Mutating a minibinder against a GAF domain-containing protein

The target is a GAF domain-containing protein from Actinomycetes.

Target sequence: MTVVAGHDPVLADVADRIHEAVGWRLFTVLRWDPERRALRRIATSHPDLYPLDAEKSLEVSGSWLDVVIEEKRAFLGATDAEVAAVFADMDLIRSLGCGAVINTPVIEGGRVVGTLAVLDAEGRYDSSSVATVEAVVADCGSALTAAFTRPEASTEGSL

Starting binder sequence: GVEEVKGIKDEEEFEKRIFQLLYMAVNRDDPDLFIEALNFVPEDIEKKLEIIVKAVKYALKEGSREVKERAREFIRDVEARFGEEKARAFYQ

Every structure and every change in binding described here is a prediction, not a measurement.

Q: Does K16Q+Q20N in the binder tend to improve or spoil binding?

A: It is predicted to spoil it badly compared with the starting design, our first baseline. Both positions lie on binder helix 2. K16 rests against target S95, while Q20 hydrogen-bonds to that serine and touches target L49 and L92. The mutant cannot be placed reliably on the target. A shorter asparagine may fall short of the serine, but either mutation could be responsible.

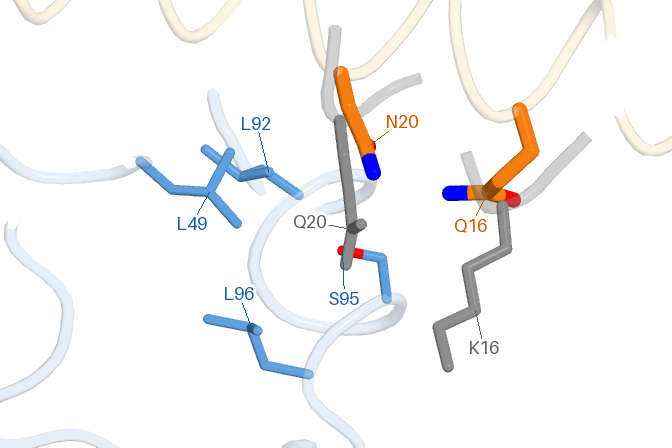
Q20N and K16Q beside target L49, L92, S95 and L96, with old side chains gray, new ones orange and target residues blue. Here and below, any dashes link polar atoms that lie close in one sampled model; a bond that most other predictions lack is treated as absent in the text.

Q: Is I8Y+K16Q an upgrade?

A: No, a predicted downgrade. Binder position 8 sits in a loop and has no lasting target contact either way. Q16 still touches target S95 and adds a hydrogen bond to its backbone, so the contacts do not explain the loss. The drop is milder than when K16Q accompanies Q20N, which casts suspicion on Q20N.

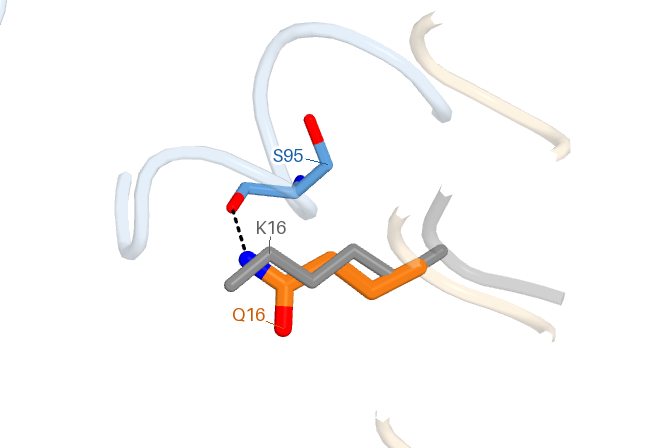
K16Q beside target S95.

Q: Can you tell whether K54Q+E62I helps or damages the interface?

A: Predicted binding suffers. On binder helix 4, K54 forms a salt bridge with target D91, and E62 forms one with target K56. Neutral Q54 merely touches D91, while I62 leaves target K56 and A88 for V60. Elsewhere, binder Y23 gains contact with D91, but binder R28 loses its salt bridge to target D48. The lost charge pairing may be the cost.

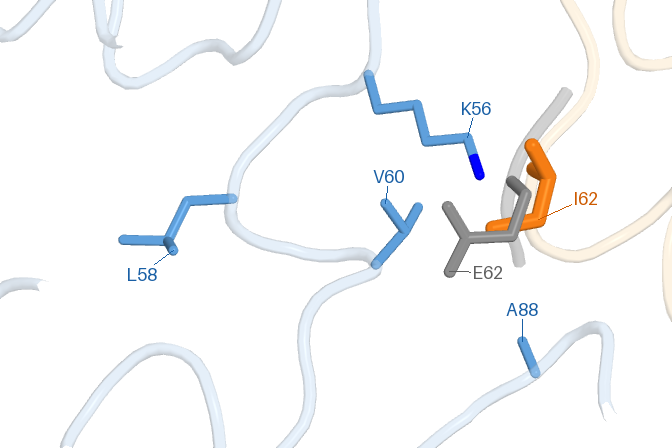
E62I among target K56, L58, V60 and A88.

Q: Would F19W+P42A tighten or loosen the grip on the target?

A: Loosen it greatly, by prediction. F19 on binder helix 2 lies against target D91, whereas P42 on helix 3 has no regular contact with the target. No dependable bound structure emerges for the mutant. Tryptophan may be too bulky here, though an effect of replacing the proline cannot be excluded.

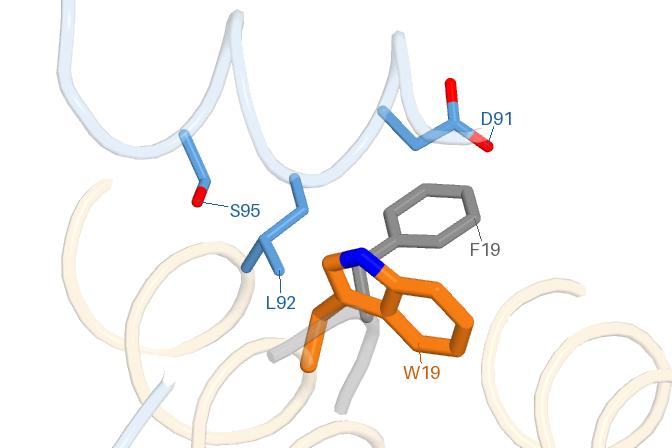
F19W near target D91, L92 and S95.

Q: Would K16Y+K61Y outcompete the baseline for the target?

A: No, it is expected to lose by a wide margin. Binder K16 touches target S95, and K61 on helix 4 touches target A88. With tyrosines in their place, the binder's position becomes uncertain. Rigid rings may fit less easily than flexible lysines, and removing positive charge could hurt against this acidic surface.

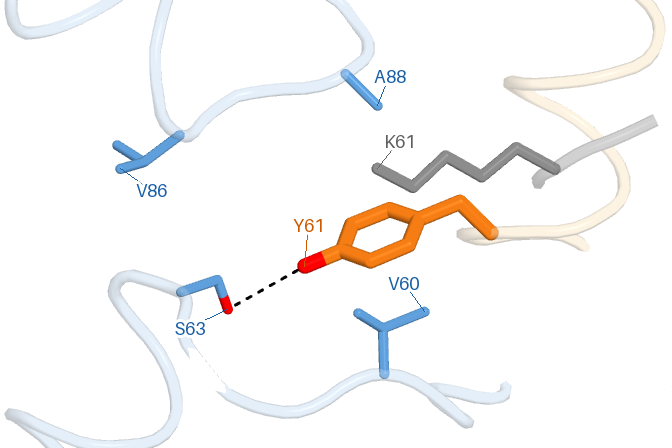
K61Y near target V60, S63, V86 and A88.

Q: How would you rate Y23Q+R28K for affinity: positive, negative or null?

A: Strongly negative, as computed. On binder helix 2, Y23 lies against target D89 and L92. R28 touches target P51 and holds D48 through a salt bridge and a backbone hydrogen bond. The mutant finds no convincing fit. Glutamine lacks the broad ring, and lysine keeps arginine's charge without its hydrogen-bonding geometry, so either loss could matter.

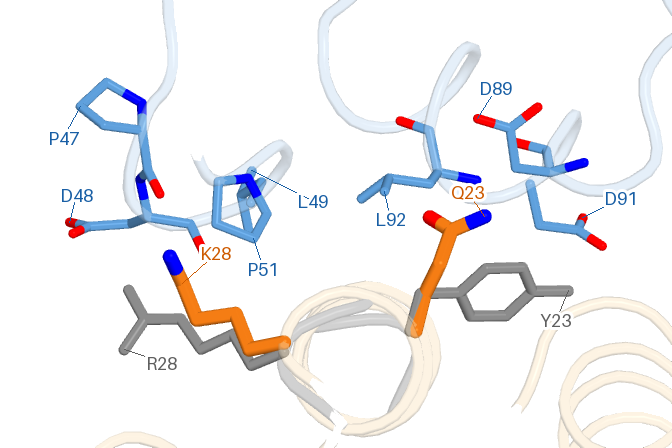
R28K and Y23Q, overlaid on the baseline pose, with target D48, P51, D89 and L92.

Q: Does R28A alone tend to improve or spoil binding?

A: It spoils predicted binding severely. Alanine gives up both the salt bridge and the backbone hydrogen bond to target D48, and only grazes target P51 and A54. Nearby, binder M24 loses contact with D48, and binder N27 with P51. This lone mutation suggests that arginine anchors its end of helix 2 to the target loop.

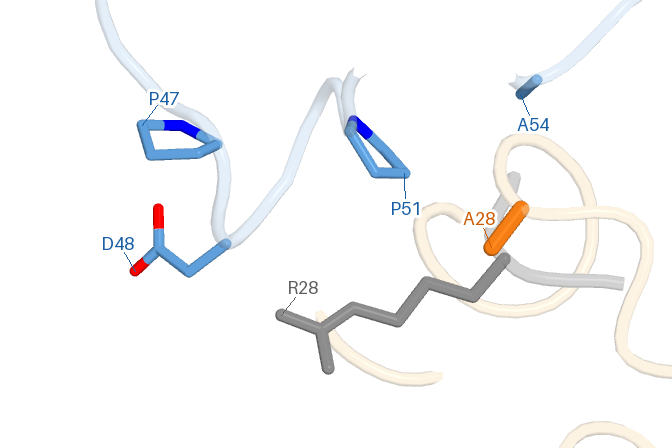
R28A with target P47, D48, P51 and A54.

Q: Is P42T+K54R an upgrade?

A: Yes, a predicted upgrade, and both mutations enter the baseline. Binder position 42 still makes no lasting target contact. R54 keeps the salt bridge to target D91 and remains near the like-charged target R94, though it loses lysine's packing against D91. Binder Y23 now touches and hydrogen-bonds to D91, while binder E62 loses its salt bridge to target K56. Better engagement of D91 may explain the gain, but neither mutation can take sole credit.

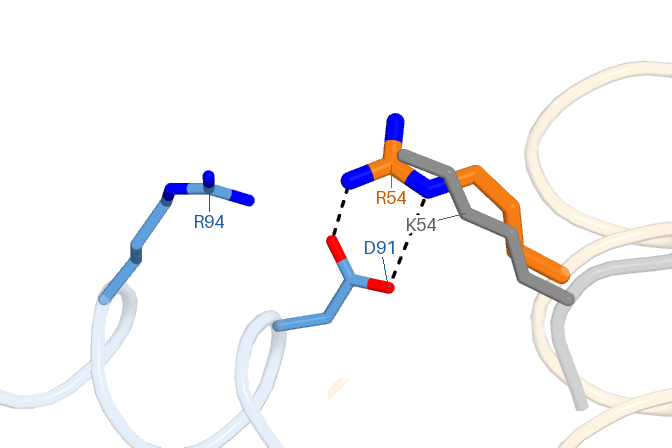
K54R beside target D91 and R94.

Q: Can you tell whether Y23R+R54H helps or damages the interface?

A: Modelled binding suffers greatly. In the baseline, binder Y23 and R54 converge on target D91, and the ring also covers target D89 and L92. The mutant's contacts are too uncertain to read. Histidine is shorter than arginine and mostly neutral, so the salt bridge probably goes, while arginine at 23 may be a poor substitute for a ring.

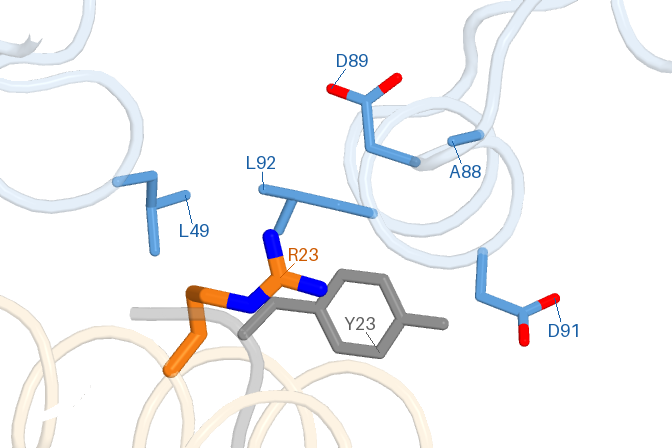
Y23R among target L49, A88, D89, D91 and L92.

Q: Would K16Y+F19Q tighten or loosen the grip?

A: The prediction is a far looser grip. Binder K16 and F19 meet target S95 and D91 respectively, and their replacements yield no trustworthy complex. Both designs containing K16Y fare very poorly, which hints that a ring is unwelcome at 16, although each carries another mutation.

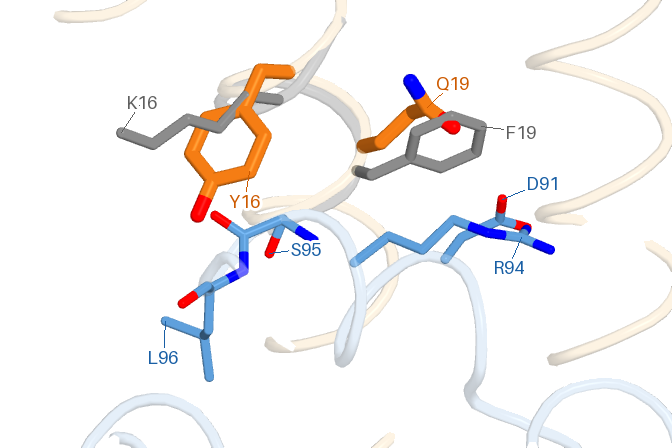
K16Y and F19Q, overlaid on the baseline pose, with target D91, R94, S95 and L96.

Q: Would M24Y+E62I outcompete the baseline?

A: No, it is predicted to lose heavily. M24 on binder helix 2 touches target D48 and L49, while E62 in this baseline rests against target V60 and A88. Where the mutant sits is unclear. Tyrosine may crowd the target loop, but E62I also appears in an earlier losing design and could share the blame.

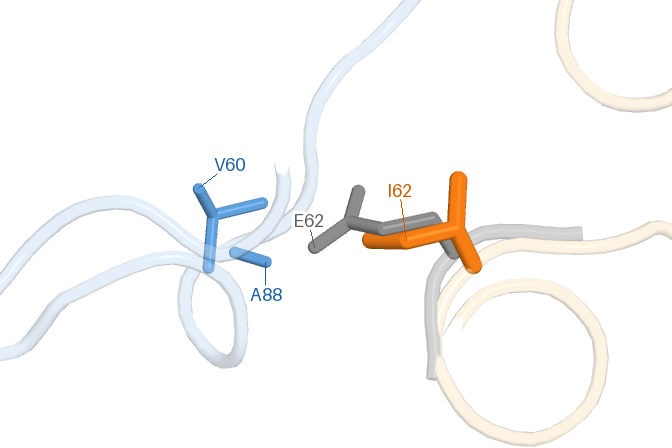
E62I beside target V60 and A88.

Q: Is K16V+E62F positive, negative or null for affinity?

A: Very negative, by prediction. Binder K16, against target S95, and binder E62, against target V60 and A88, both turn from charged to hydrophobic, and no reliable binding arrangement results. Valine suits helices less well than lysine, and phenylalanine may be too large for its spot. Nonpolar neighbours do not guarantee that a greasier side chain will help.

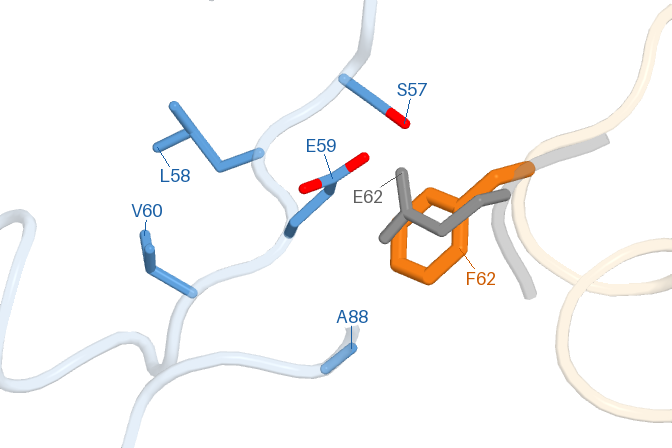
E62F near target S57, L58, E59, V60 and A88.

Q: Does F19N+R65L tend to improve or spoil binding?

A: It improves predicted binding, and the pair is carried forward. Binder N19 touches target D91 as phenylalanine does, and position 65 on helix 5 has no regular target contact before or after. Binder R54 gains packing against D91, but Y23 loses its hydrogen bond there and E62 leaves target A88. A small polar residue may suit the aspartate better, or leucine may help the binder's fold. The contacts do not settle it.

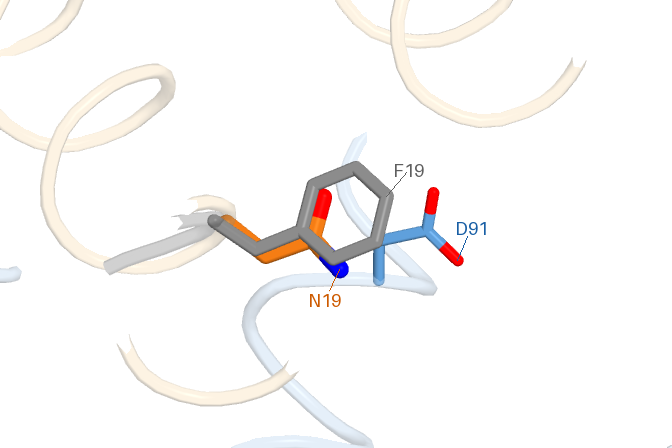
F19N beside target D91.

Q: Is Q20N+Y23F an upgrade?

A: No, a steep computed downgrade. Binder Q20 hydrogen-bonds to both the side chain and the backbone of target S95, while Y23 lies across target D89, D91 and L92. The mutant has no well-defined placement. Phenylalanine removes only a hydroxyl that makes no hydrogen bond to the target in this baseline, so shortening Q20 is again the likelier cause, though unproven.

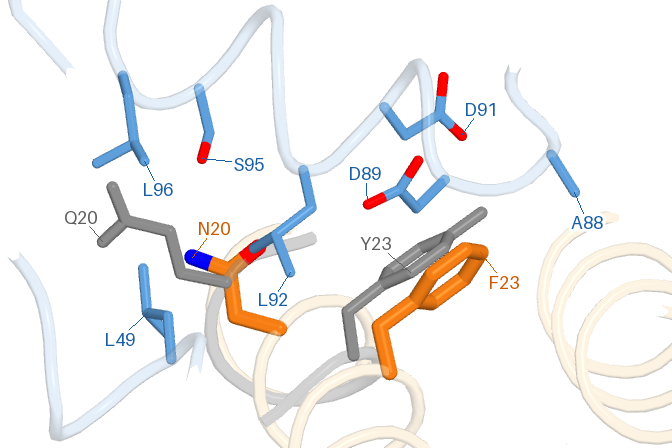
Q20N and Y23F with target L49, D89, D91, L92 and S95.

Q: Can you tell whether K16N+N27I helps or damages the interface?

A: Binding is expected to suffer badly. Binder N16 keeps the contact with target S95. On helix 2, I27 still touches target P51, but its side chain cannot make asparagine's hydrogen bond to the backbone of target L49. Binder M24 also loses touch with target D48. The missing hydrogen bond is a plausible cause, although K16N may contribute.

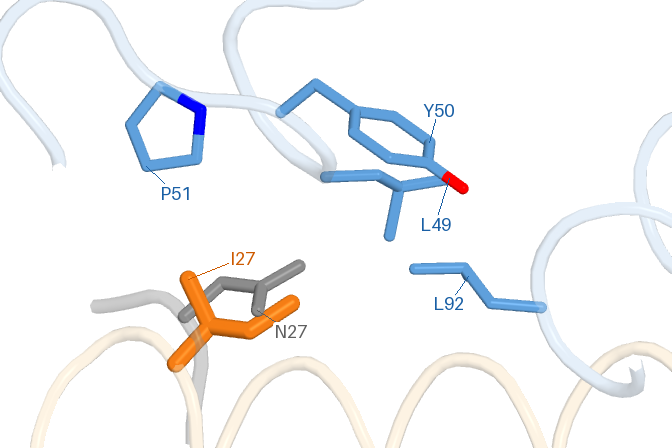
N27I among target L49, Y50, P51 and L92.

Q: Would N27D+R54K tighten or loosen the grip?

A: Loosen it sharply, as modelled. In the baseline, binder N27 hydrogen-bonds to the backbone of target L49 and binder R54 pairs with target D91. The mutant gives no credible complex to compare. Lysine at 54 makes that same salt bridge in the starting design, so suspicion falls mainly on aspartate, which cannot donate a side-chain hydrogen bond and brings negative charge toward an acidic site.

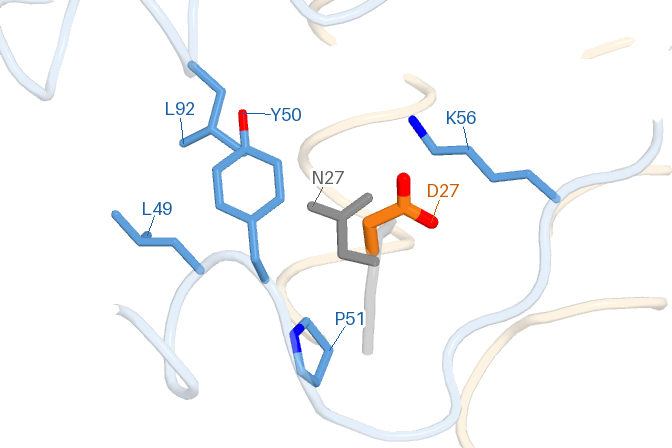
N27D with target L49, Y50, P51, K56 and L92.

Q: Would M24G outcompete the baseline?

A: Yes, it is predicted to, and it becomes the new baseline. Methionine presses against target D48 and L49, whereas glycine hardly reaches them. Binder Y23 regains its hydrogen bond to target D91, and binder R28 loses one to the backbone of target P47. Glycine usually costs helix stability, but removing bulk here may let the helix settle more comfortably. That reading also fits the poor result for the design containing M24Y.

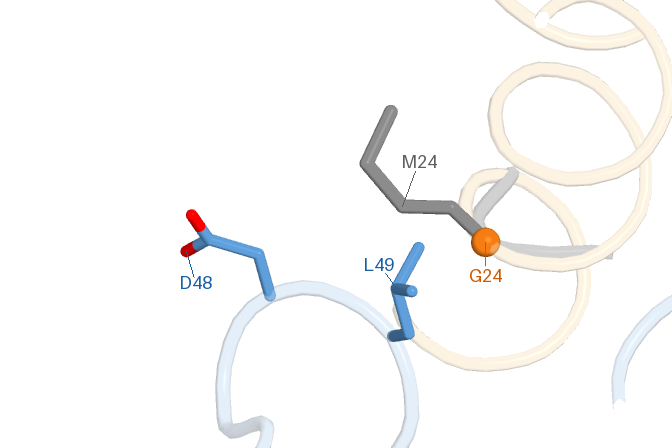
M24G beside target D48 and L49.

Q: How would you rate Q20L+Y23E for affinity: positive, negative or null?

A: Strongly negative in the prediction, so the baseline stands. Binder Q20 hydrogen-bonds to target S95 and binder Y23 to target D91, and with both replaced the binder's location is in doubt. Leucine's side chain cannot form hydrogen bonds, and glutamate would put a negative charge beside target D89 and D91. Either could account for the loss.

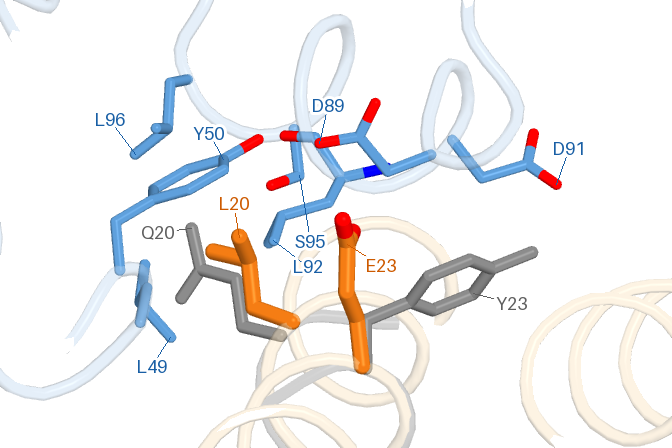
Q20L and Y23E, overlaid on the baseline pose, with target L49, D89, D91, L92 and S95.

The best design overall is F19N+M24G+P42T+K54R+R65L. It is predicted to bind far better than the starting design, and its interface is modelled with confidence.

Final binder sequence: GVEEVKGIKDEEEFEKRINQLLYGAVNRDDPDLFIEALNFVTEDIEKKLEIIVRAVKYALKEGSLEVKERAREFIRDVEARFGEEKARAFYQ

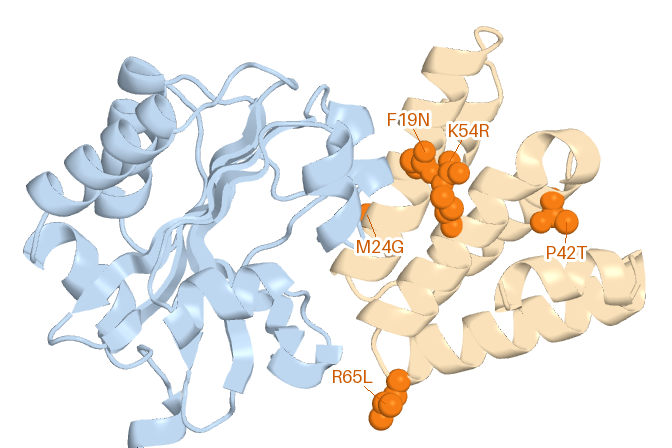
The whole final complex, with the target pale blue, the binder pale orange and the side chains that differ from the start shown as orange spheres.

The predictions favor a binder whose helix 2 offers well-placed hydrogen bonds. They favor glutamine at 20, long enough to reach target S95 while lying against L49 and L92, and tyrosine at 23, with its ring against target D89, D91 and L92. They also favor asparagine at 27 and arginine at 28 to engage the backbone of target L49 and D48. The evidence is firmest for R28, since the others change only alongside a second mutation.

On binder helix 4, the favored design has a positive residue at 54, here arginine, paired with target D91. Binder Y58 and K61 rest on the target loop around A88, and binder E62 can pair with target K56. Back on helix 2, minimal bulk is favored at 24, and a small polar residue is accepted at 19. The separate worth of T42 and L65, which make no lasting target contact, is unknown.

The predictions argue against trimming R28 and, less directly, against disturbing the binder's Q20, Y23 or N27. Designs with larger rings at 19 or 24, acidic residues at 23 or 27, hydrophobic residues at 62, or any of the tested replacements for K16 also fare worse, though each has a companion mutation. On the whole, computed binding to this target favors precise polar contacts and enough room to make them.